# Shaping a minibinder against a bacterial endonuclease

The starting design is a 93-residue helical minibinder that rests its first and fourth helices against a bacterial endonuclease.

Target sequence: MFYVYVLQSLKNGRLYTGSTNNLERRLSEHNAGQSKYTKHTAPFELVYKEVYNTRVDAFKREMFLKTGKGRDEIKKLLQAAVIQW

Starting binder: MREEIKEEIKKIYLEVINSKNPHEIAEKAEIAIDLAEKFMRSEGFSEESIEELKRKSRELREEIAKSDDPEEAQQLYMIAFRMIIKAFEEADQ

Predicted starting complex, target first:
């Protein structure tokens, strides 16, 4: 299984998108400062995830979510979760 | 009472995402946290847990009010909102 995930920095509120085959390990790496791109804004909280059967599909989704339209979709997905809460 | 508080907090969230004023967003964060405190006290949360929430919220509200960017203020508010969701989830355990 492959995961596409969105993290939120508890330091500055910014969102970070990635993909992995091991979500727990990847989150631990981000929170331990073991990622060049996120080490200065740790700690992080997982705020959204999706599951895919293949790495290729997860990668395509990750790349889309990193676009301007993808960022807008993330905001809408997070808002929908609040409404359903 | 729990569902009524929850609905009020959700209404505040919707107001925040439509606001372009960081000071307004900070004021709404205070209201949402006050509602969460009432909920936590009614559920028997420890004073330590409640004080921790209030401390983190105060720090966040200060950063929200200083923000030059409404989107950043909204994103910082989301941190406060998820703290509230966690308190409701803990009460369900």
């Amino acid at each position: 299984m492959f995961y596409v995930y969105v993290l939120q920095s508890l330091k500055n509120g910014r969102l970070y998108t990635g993909s992995t085959n091991n979500l727990e390990r990847r989150l631990s790496e981000h929170n331990a400062g073991q990622s060049k791109y996120t080490k200065h804004t740790a700690p992080f909280e997982l705020v959204y995830k999706e599951v895919y059967n293949t790495r290729v599909d997860a990668f395509k989704r990750e790349m889309f979510l990193k676009t301007g339209k993808g960022r807008d979709e993330i905001k809408k997905l997070l808002q929908a979760a609040v409404i359903q809460w | 009472m729990r569902e009524e508080i929850k609905e009020e907090i959700k209404k505040i969230y919707l107001e925040v995402i439509n606001s372009k004023n960081p000071h307004e967003i900070a004021e709404k964060a205070e209201i949402a946290i006050d509602l969460a405190e009432k909920f936590m006290r009614s559920e028997g949360f420890s004073e330590e847990s409640i004080e921790e929430l209030k401390r983190k919220s105060r720090e966040l509200r200060e950063e929200i009010a200083k923000s030059d960017d409404p989107e950043e203020a909204q994103q910082l508010y989301m941190i406060a909102f998820r703290m509230i969701i966690k308190a409701f989830e803990e009460a369900d355990q």

Every structure and every judgement of binding here comes from computation, not experiment. Target residues are always marked as such, and all others belong to the binder.

On one side of the interface, Lys6, Ile9, Lys10, Phe81, Ile85 and Phe88 gather around target Trp85, while Tyr13 and Ile17 lie against the target helix just before it. On the other, Gln75, Leu76 and Ile79 meet the strand and loop running from target Gln8 to Gly13. Arg82 hydrogen-bonds to target Gln8 and, like Lys86, forms a salt bridge with target Glu45. Glu71 pairs with target Lys75.

Each round alters the parent, meaning the best design so far.

## Target Glu45, Trp85 and their surroundings

How is binding affected by methionine in place of Arg82, leucine in place of Ile84 and tyrosine in place of Phe88? Very negatively, in the prediction, so the parent stays. The variant cannot be placed reliably on the target. Methionine cannot reproduce arginine's salt bridge to target Glu45, which is a likely cost, although the changes near target Trp85 are not tested separately here.

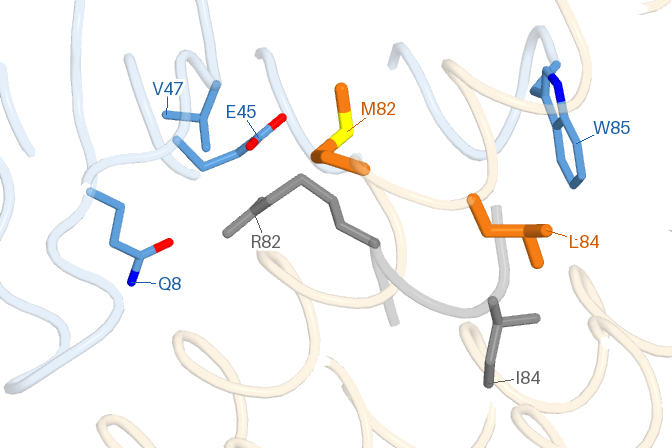
Methionine in place of Arg82 and leucine in place of Ile84, with old side chains gray, new ones orange, and target Gln8, Glu45, Val47 and Trp85 blue. Only one of the repeated predictions is pictured each time, with dashes for its possible hydrogen bonds; the discussion ignores those that don't recur across predictions.

Can arginine in place of Lys10, asparagine in place of Phe81 and tyrosine in place of Arg82 be regarded as beneficial? No, they are predicted to be highly detrimental and are dropped. Again no trustworthy complex emerges. Position 10, which bonds to the target Ile83 backbone in the parent, keeps its charge. Suspicion falls more on losing the ring against target Val82 and Trp85 and the charge facing target Glu45.

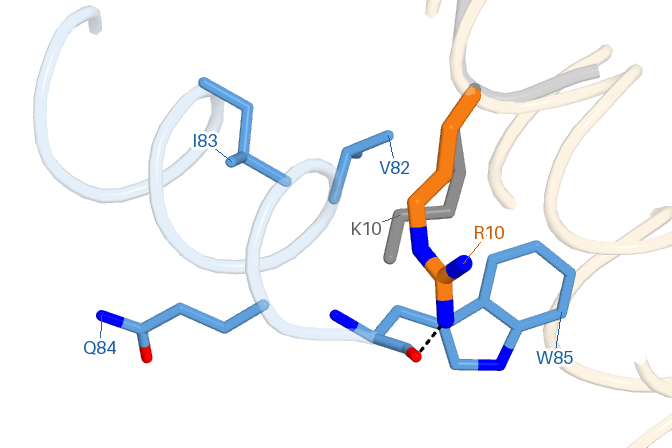
Arginine in place of Lys10, beside target Val82, Ile83, Gln84 and Trp85.

Are methionine in place of Ile17 and proline in place of Lys86 favourable or unfavourable? Neither; predicted binding is about level, and the parent stands. Met17 only grazes target Gln79, and Pro86 gives up the salt bridge to target Glu45. New packing of Lys10 on target Val82 and Leu14 on target Gln79 may compensate. The Lys86 bridge seems dispensable, though proline is generally a risk in a helix.

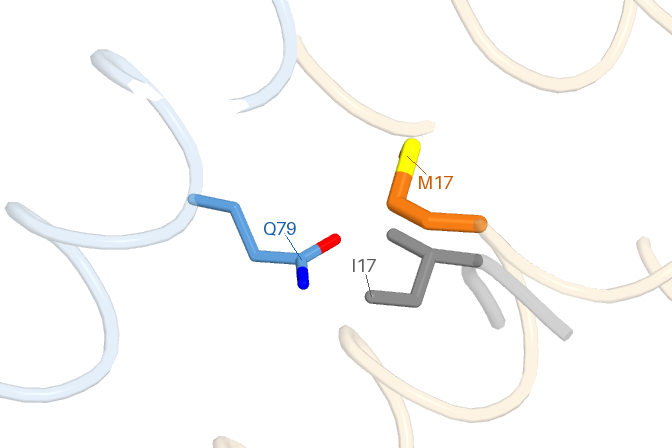
Methionine in place of Ile17, beside target Gln79.

## Along the target's Gln8 strand

Is it true that valine in place of Ile79 and methionine in place of Ile85 would leave binding unaffected? No, computed binding rises, and this becomes the parent. Val79 keeps the contact with target Leu10 and adds target Gln8, which Met78 now meets too, while Met85 stays on target Trp85. The smaller valine may let helix 4 settle against the strand, but either change could be responsible. The gain comes despite Arg82 losing its hydrogen bond to target Gln8 and Ile9 easing off target Trp85.

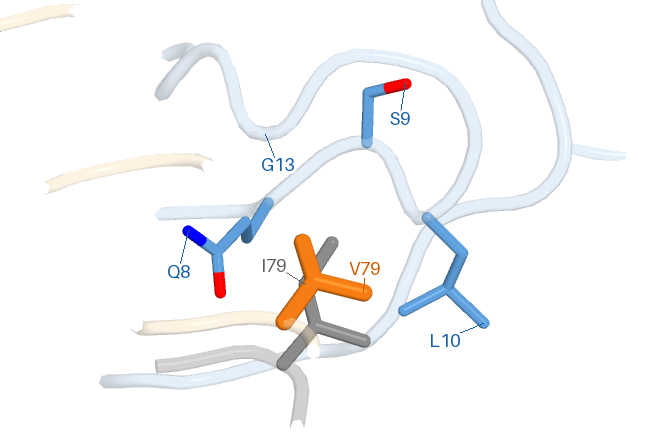
Valine in place of Ile79, with target Gln8, Ser9, Leu10 and Gly13.

Do phenylalanine in place of Tyr13 and arginine in place of Met78 strengthen binding? No, it is predicted to weaken, and neither is kept. Phe13 still covers target Val82 and also reaches target Gln79. Where Met78 rests on target Gln8 and Leu78, however, arginine makes only glancing contact, so a long, charged side chain may fit poorly there. Leu14 also leaves target Gln79, and Glu71 loses a salt bridge with target Arg71.

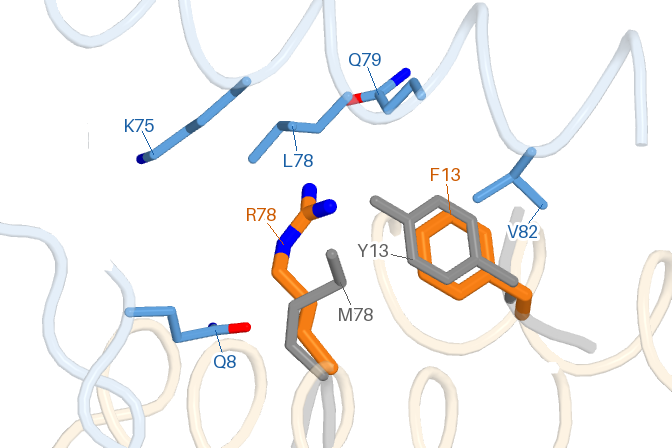
Arginine in place of Met78 and phenylalanine in place of Tyr13, with target Gln8, Lys75, Leu78, Gln79 and Val82.

What is the verdict on glycine in place of Gln75? Beneficial in the modelled complex, and it is carried forward. Glutamine's contact with target Gly13 goes, but the hydrogen bond to target Gln8 survives because it uses the binder's backbone. Leu76 now reaches target Gly13, and Asp69 and Glu72 form salt bridges with target Arg14. Glycine usually costs helix stability, but removing the side chain here probably allows a closer approach.

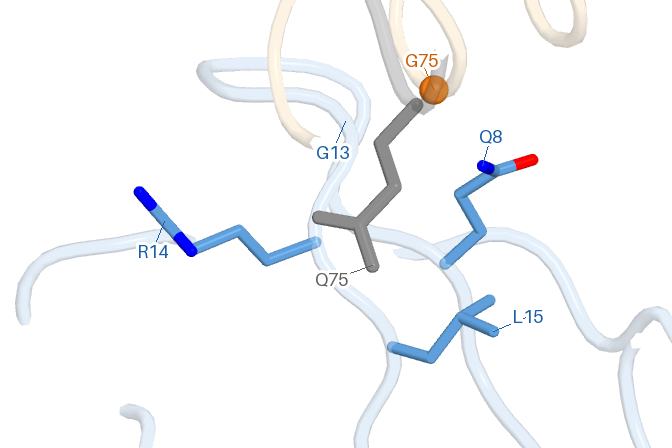
Glycine in place of Gln75, with target Gln8, Gly13, Arg14 and Leu15.

## From target Trp85 across to Glu45

How does arginine in place of Phe81 affect binding? Negatively, by the computation, so phenylalanine stays. Its ring lies against both target Val82 and Trp85, whereas arginine holds only the valine. This lone change suggests that the patch prefers a broad, nonpolar partner, and renewed contact between Ile9 and target Trp85 does not make up the difference.

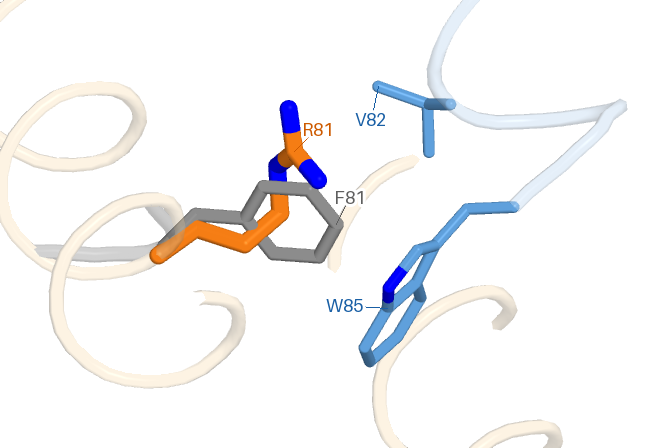
Arginine in place of Phe81, beside target Val82 and Trp85.

Can arginine in place of Lys6 be counted as beneficial? No, it is predicted to be inconsequential and is not adopted. Arginine still lies against target Trp85 but lacks lysine's hydrogen bond to its backbone. That bond apparently contributes little.

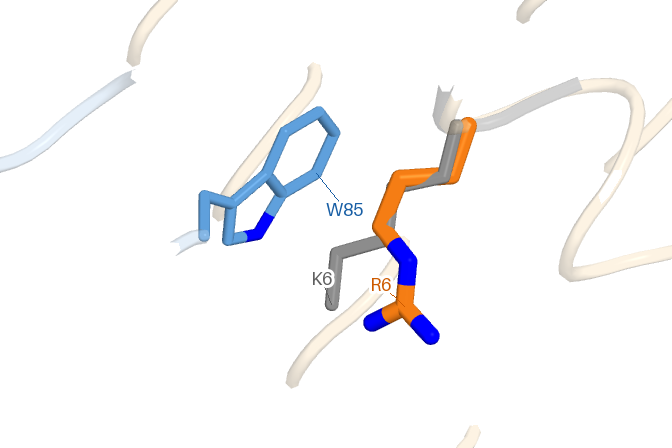
Arginine in place of Lys6, beside target Trp85.

Are proline in place of Ile9 and glutamate in place of Phe81 favourable or unfavourable? Unfavourable for predicted binding, and the parent remains. Glu81, like arginine before it, keeps target Val82 but loses target Trp85, so neither charge seems to suit the site. Pro9 does gain contact with that tryptophan, yet Lys6 lets go of it and Lys10 loses its bond to the target Ile83 backbone. With Tyr13 and Ile17 now reaching target Lys75, proline may be shifting helix 1.

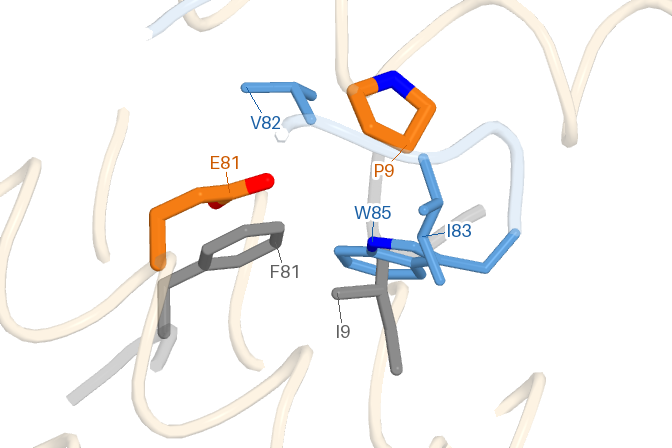
Glutamate in place of Phe81 and proline in place of Ile9, with target Val82, Ile83 and Trp85.

Is it true that phenylalanine in place of Tyr13, valine in place of Glu71 and asparagine in place of Arg82 would make no difference? No, expected binding drops steeply, and the set is discarded. Phe13 keeps tyrosine's contacts, but Val71 cannot pair with target Lys75. Short, neutral Asn82 scarcely reaches target Gln8, Glu45 or Val47, and the bridges to target Arg14 disappear too. This broad loss of charge pairing is the likely cause.

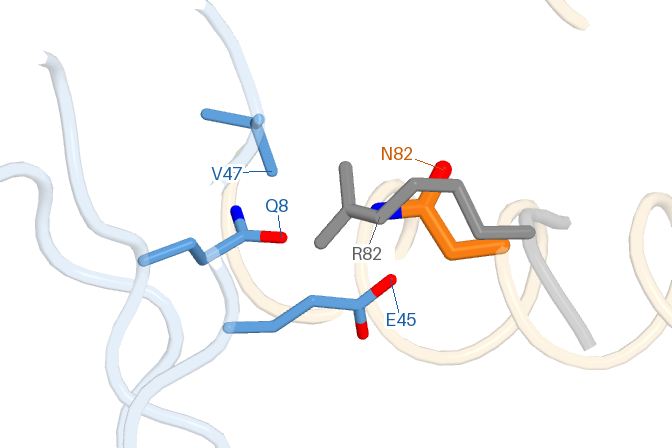
Asparagine in place of Arg82, with target Gln8, Glu45 and Val47.

Do methionine in place of Ile9 and tryptophan in place of Met85 strengthen binding? No, the prediction stays about the same, and the parent is retained. Met9, like isoleucine, hardly meets target Trp85. The binder's new tryptophan spreads over target Ala81, Val82 and Trp85, but Lys10 stops packing against target Val82 and Ile83. The added bulk seems to trade one contact area for another.

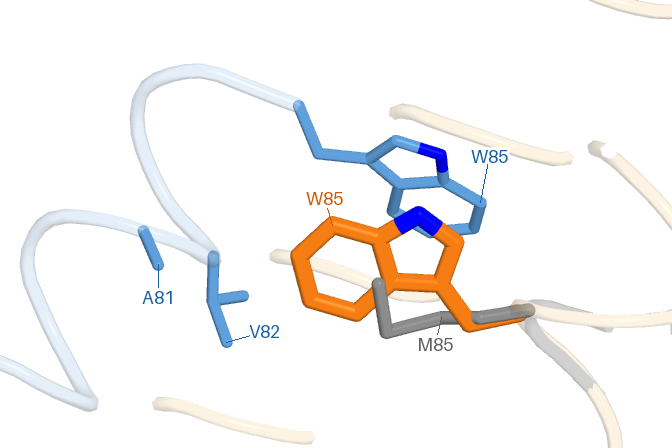
Tryptophan in place of binder Met85, with target Ala81, Val82 and Trp85.

## The target's Asn12 loop and the Trp85 rim

What is the verdict on tyrosine in place of Leu76? Detrimental, as modelled, so leucine stays. Tyrosine touches target Asn12 but no longer target Gly13. The salt bridges to target Arg14 and the Gly75 backbone bond to target Gln8 also vanish. The larger ring plausibly props this end of helix 4 away from the target.

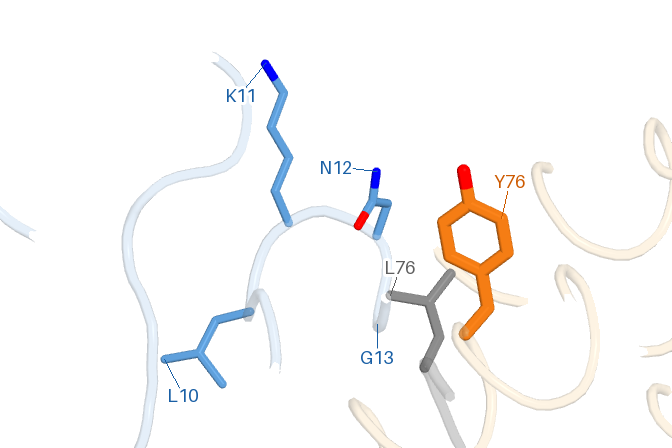
Tyrosine in place of Leu76, with target Leu10, Lys11, Asn12 and Gly13.

How is binding affected by valine in place of Leu14, valine in place of Leu76 and tyrosine in place of Phe88? Negatively, according to the prediction, and none is retained. Val14 gains contact with target Gln79, and Tyr88 stays on target Trp85. Val76, however, loses the target loop, while the links from Asp69 to target Arg14 and from Arg82 to target Gln8 break. Valine may be too short at position 76, where tyrosine seems too large.

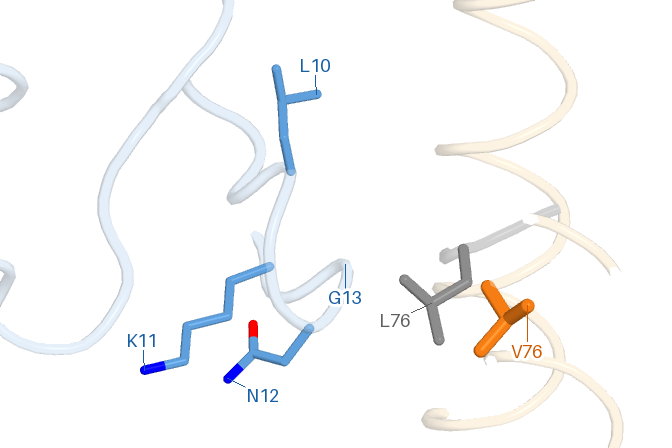
Valine in place of Leu76, with target Leu10, Lys11, Asn12 and Gly13.

Can leucine in place of Ile9 and tyrosine in place of Phe88 be regarded as beneficial? Yes, predicted binding improves, and both enter the parent. Leu9 settles against target Trp85, which isoleucine only brushes, perhaps because leucine branches farther from the backbone. Tyr88 preserves the aromatic contact there. Neither earns sole credit, but tyrosine now looks an unlikely cause of the earlier setbacks that include it.

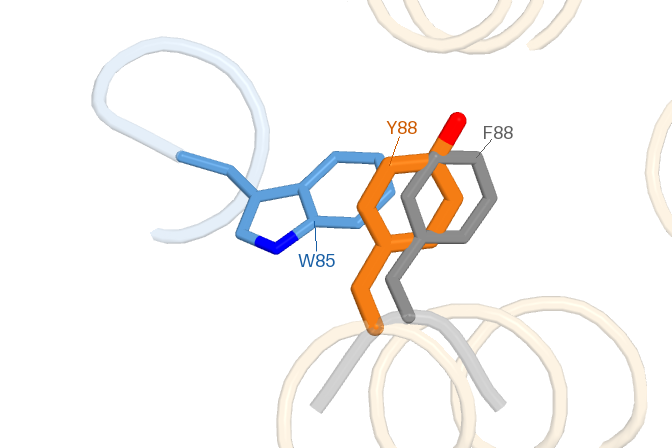
Tyrosine in place of Phe88, beside target Trp85.

## The polar face at target Arg14, Glu45 and Gln8

Are phenylalanine in place of Lys6, leucine in place of Ile17 and leucine in place of Glu72 favourable or unfavourable? Strongly unfavourable in the computation, so the parent holds. No dependable arrangement of the complex is found. Leucine cannot supply Glu72's salt bridge to target Arg14, although disturbed packing at target Trp85 or Gln79 could also contribute.

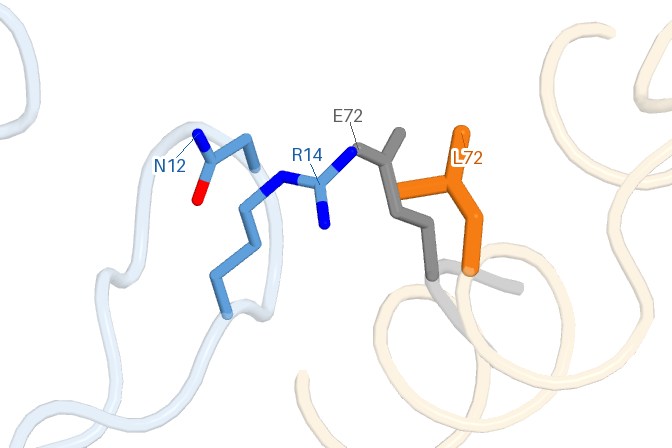
Leucine in place of Glu72, beside target Asn12 and Arg14.

Is it true that lysine in place of Glu72 and methionine in place of Leu76 would leave binding unaffected? No, it is expected to drop, and both are set aside. Lys72 brings a like charge toward target Arg14, and the salt bridge is lost. Met76 keeps target Asn12 but misses target Gly13, as the other replacements for leucine do. Either loss could account for the result.

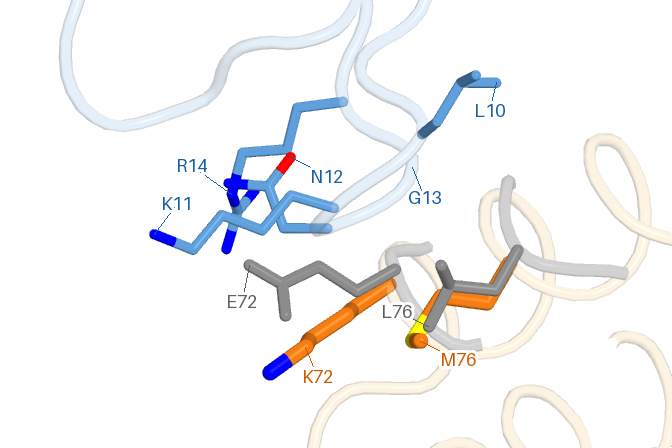
Methionine in place of Leu76 and lysine in place of Glu72, with target Leu10 through Arg14.

Do methionine in place of Lys6, isoleucine in place of Leu14 and glutamate in place of Arg82 strengthen binding? No, predicted binding is far weaker, and the parent is unchanged. The variant's placement is too uncertain to read contacts from. Glutamate would face target Glu45, presumably turning attraction into repulsion, though the changes beside target Trp85 and Ile83 may add to the damage.

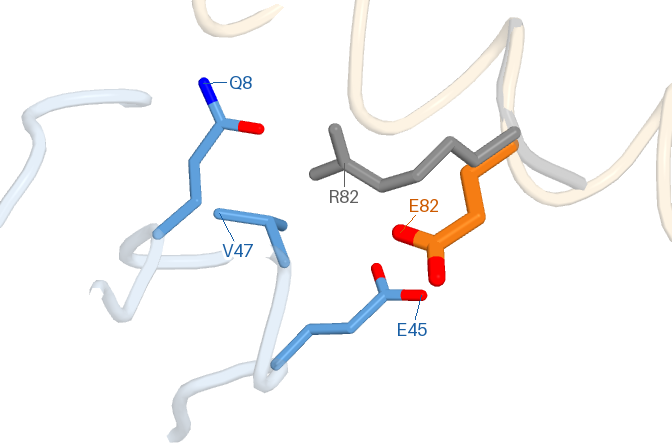
Glutamate in place of Arg82, laid onto the parent's pose, with target Gln8, Glu45 and Val47.

What is the verdict on glycine in place of Ala36, glutamine in place of Met78 and alanine in place of Glu89? Beneficial for computed binding, and all are kept. Met78 only skims target Gln8 and Val82 in this parent, whereas Gln78 hydrogen-bonds to target Gln8. A neutral amide of similar length thus offers a plausible explanation. Meanwhile, Leu14 takes over from Tyr13 against target Gln79. Positions 36 and 89 make no lasting target contact before or after, so contacts cannot reveal their share.

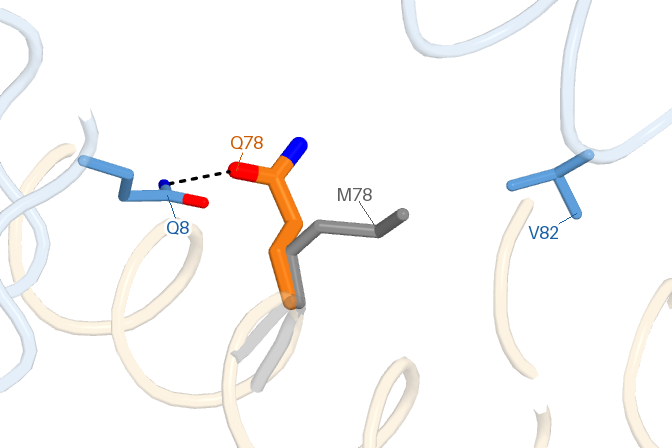
Glutamine in place of Met78, beside target Gln8 and Val82.

## The whole interface

That last variant is the best overall and is predicted to bind far better than the start, with a confidently modelled interface. It carries Leu9, Gly36, Gly75, Gln78, Val79, Met85, Tyr88 and Ala89.

Final binder: MREEIKEELKKIYLEVINSKNPHEIAEKAEIAIDLGEKFMRSEGFSEESIEELKRKSRELREEIAKSDDPEEAQGLYQVAFRMIMKAYAEADQ

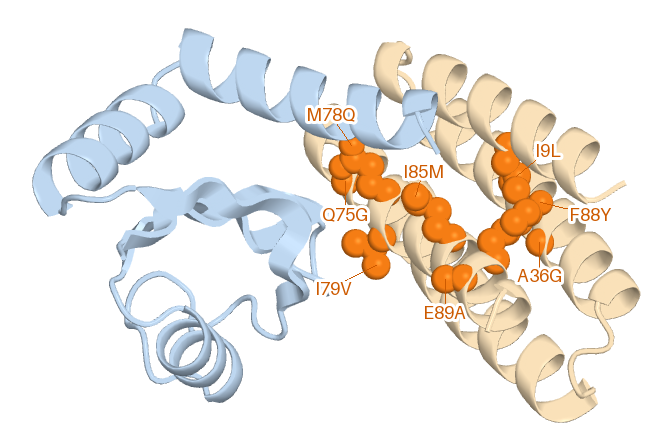
The final complex, with the target pale blue, the binder pale orange and side chains that differ from the start as orange spheres.

The predictions favour a largely nonpolar cradle for target Trp85 and Val82. That means phenylalanine at binder position 81, leucine at 9, a hydrophobic residue such as methionine at 85 and an aromatic ring at 88, edged by the long side chains of Lys6 and Lys10. Charge at 81 is best avoided, and extra bulk at 85 shows no clear benefit.

Across the polar face, they favour arginine at 82 for target Glu45 and Gln8, acidic residues at 69 and 72 for target Arg14, and glutamate at 71 for target Lys75. Every round that replaces Arg82 fares far worse, and those replacing Glu72 also lose ground, although neither residue is ever changed alone.

Along the target's strand and loop, they favour a close fit, with glycine at binder position 75, leucine at 76, neutral glutamine at 78 and compact valine at 79. The things to avoid here are arginine at 78 and any side chain at 76 that gives up leucine's contact with target Gly13.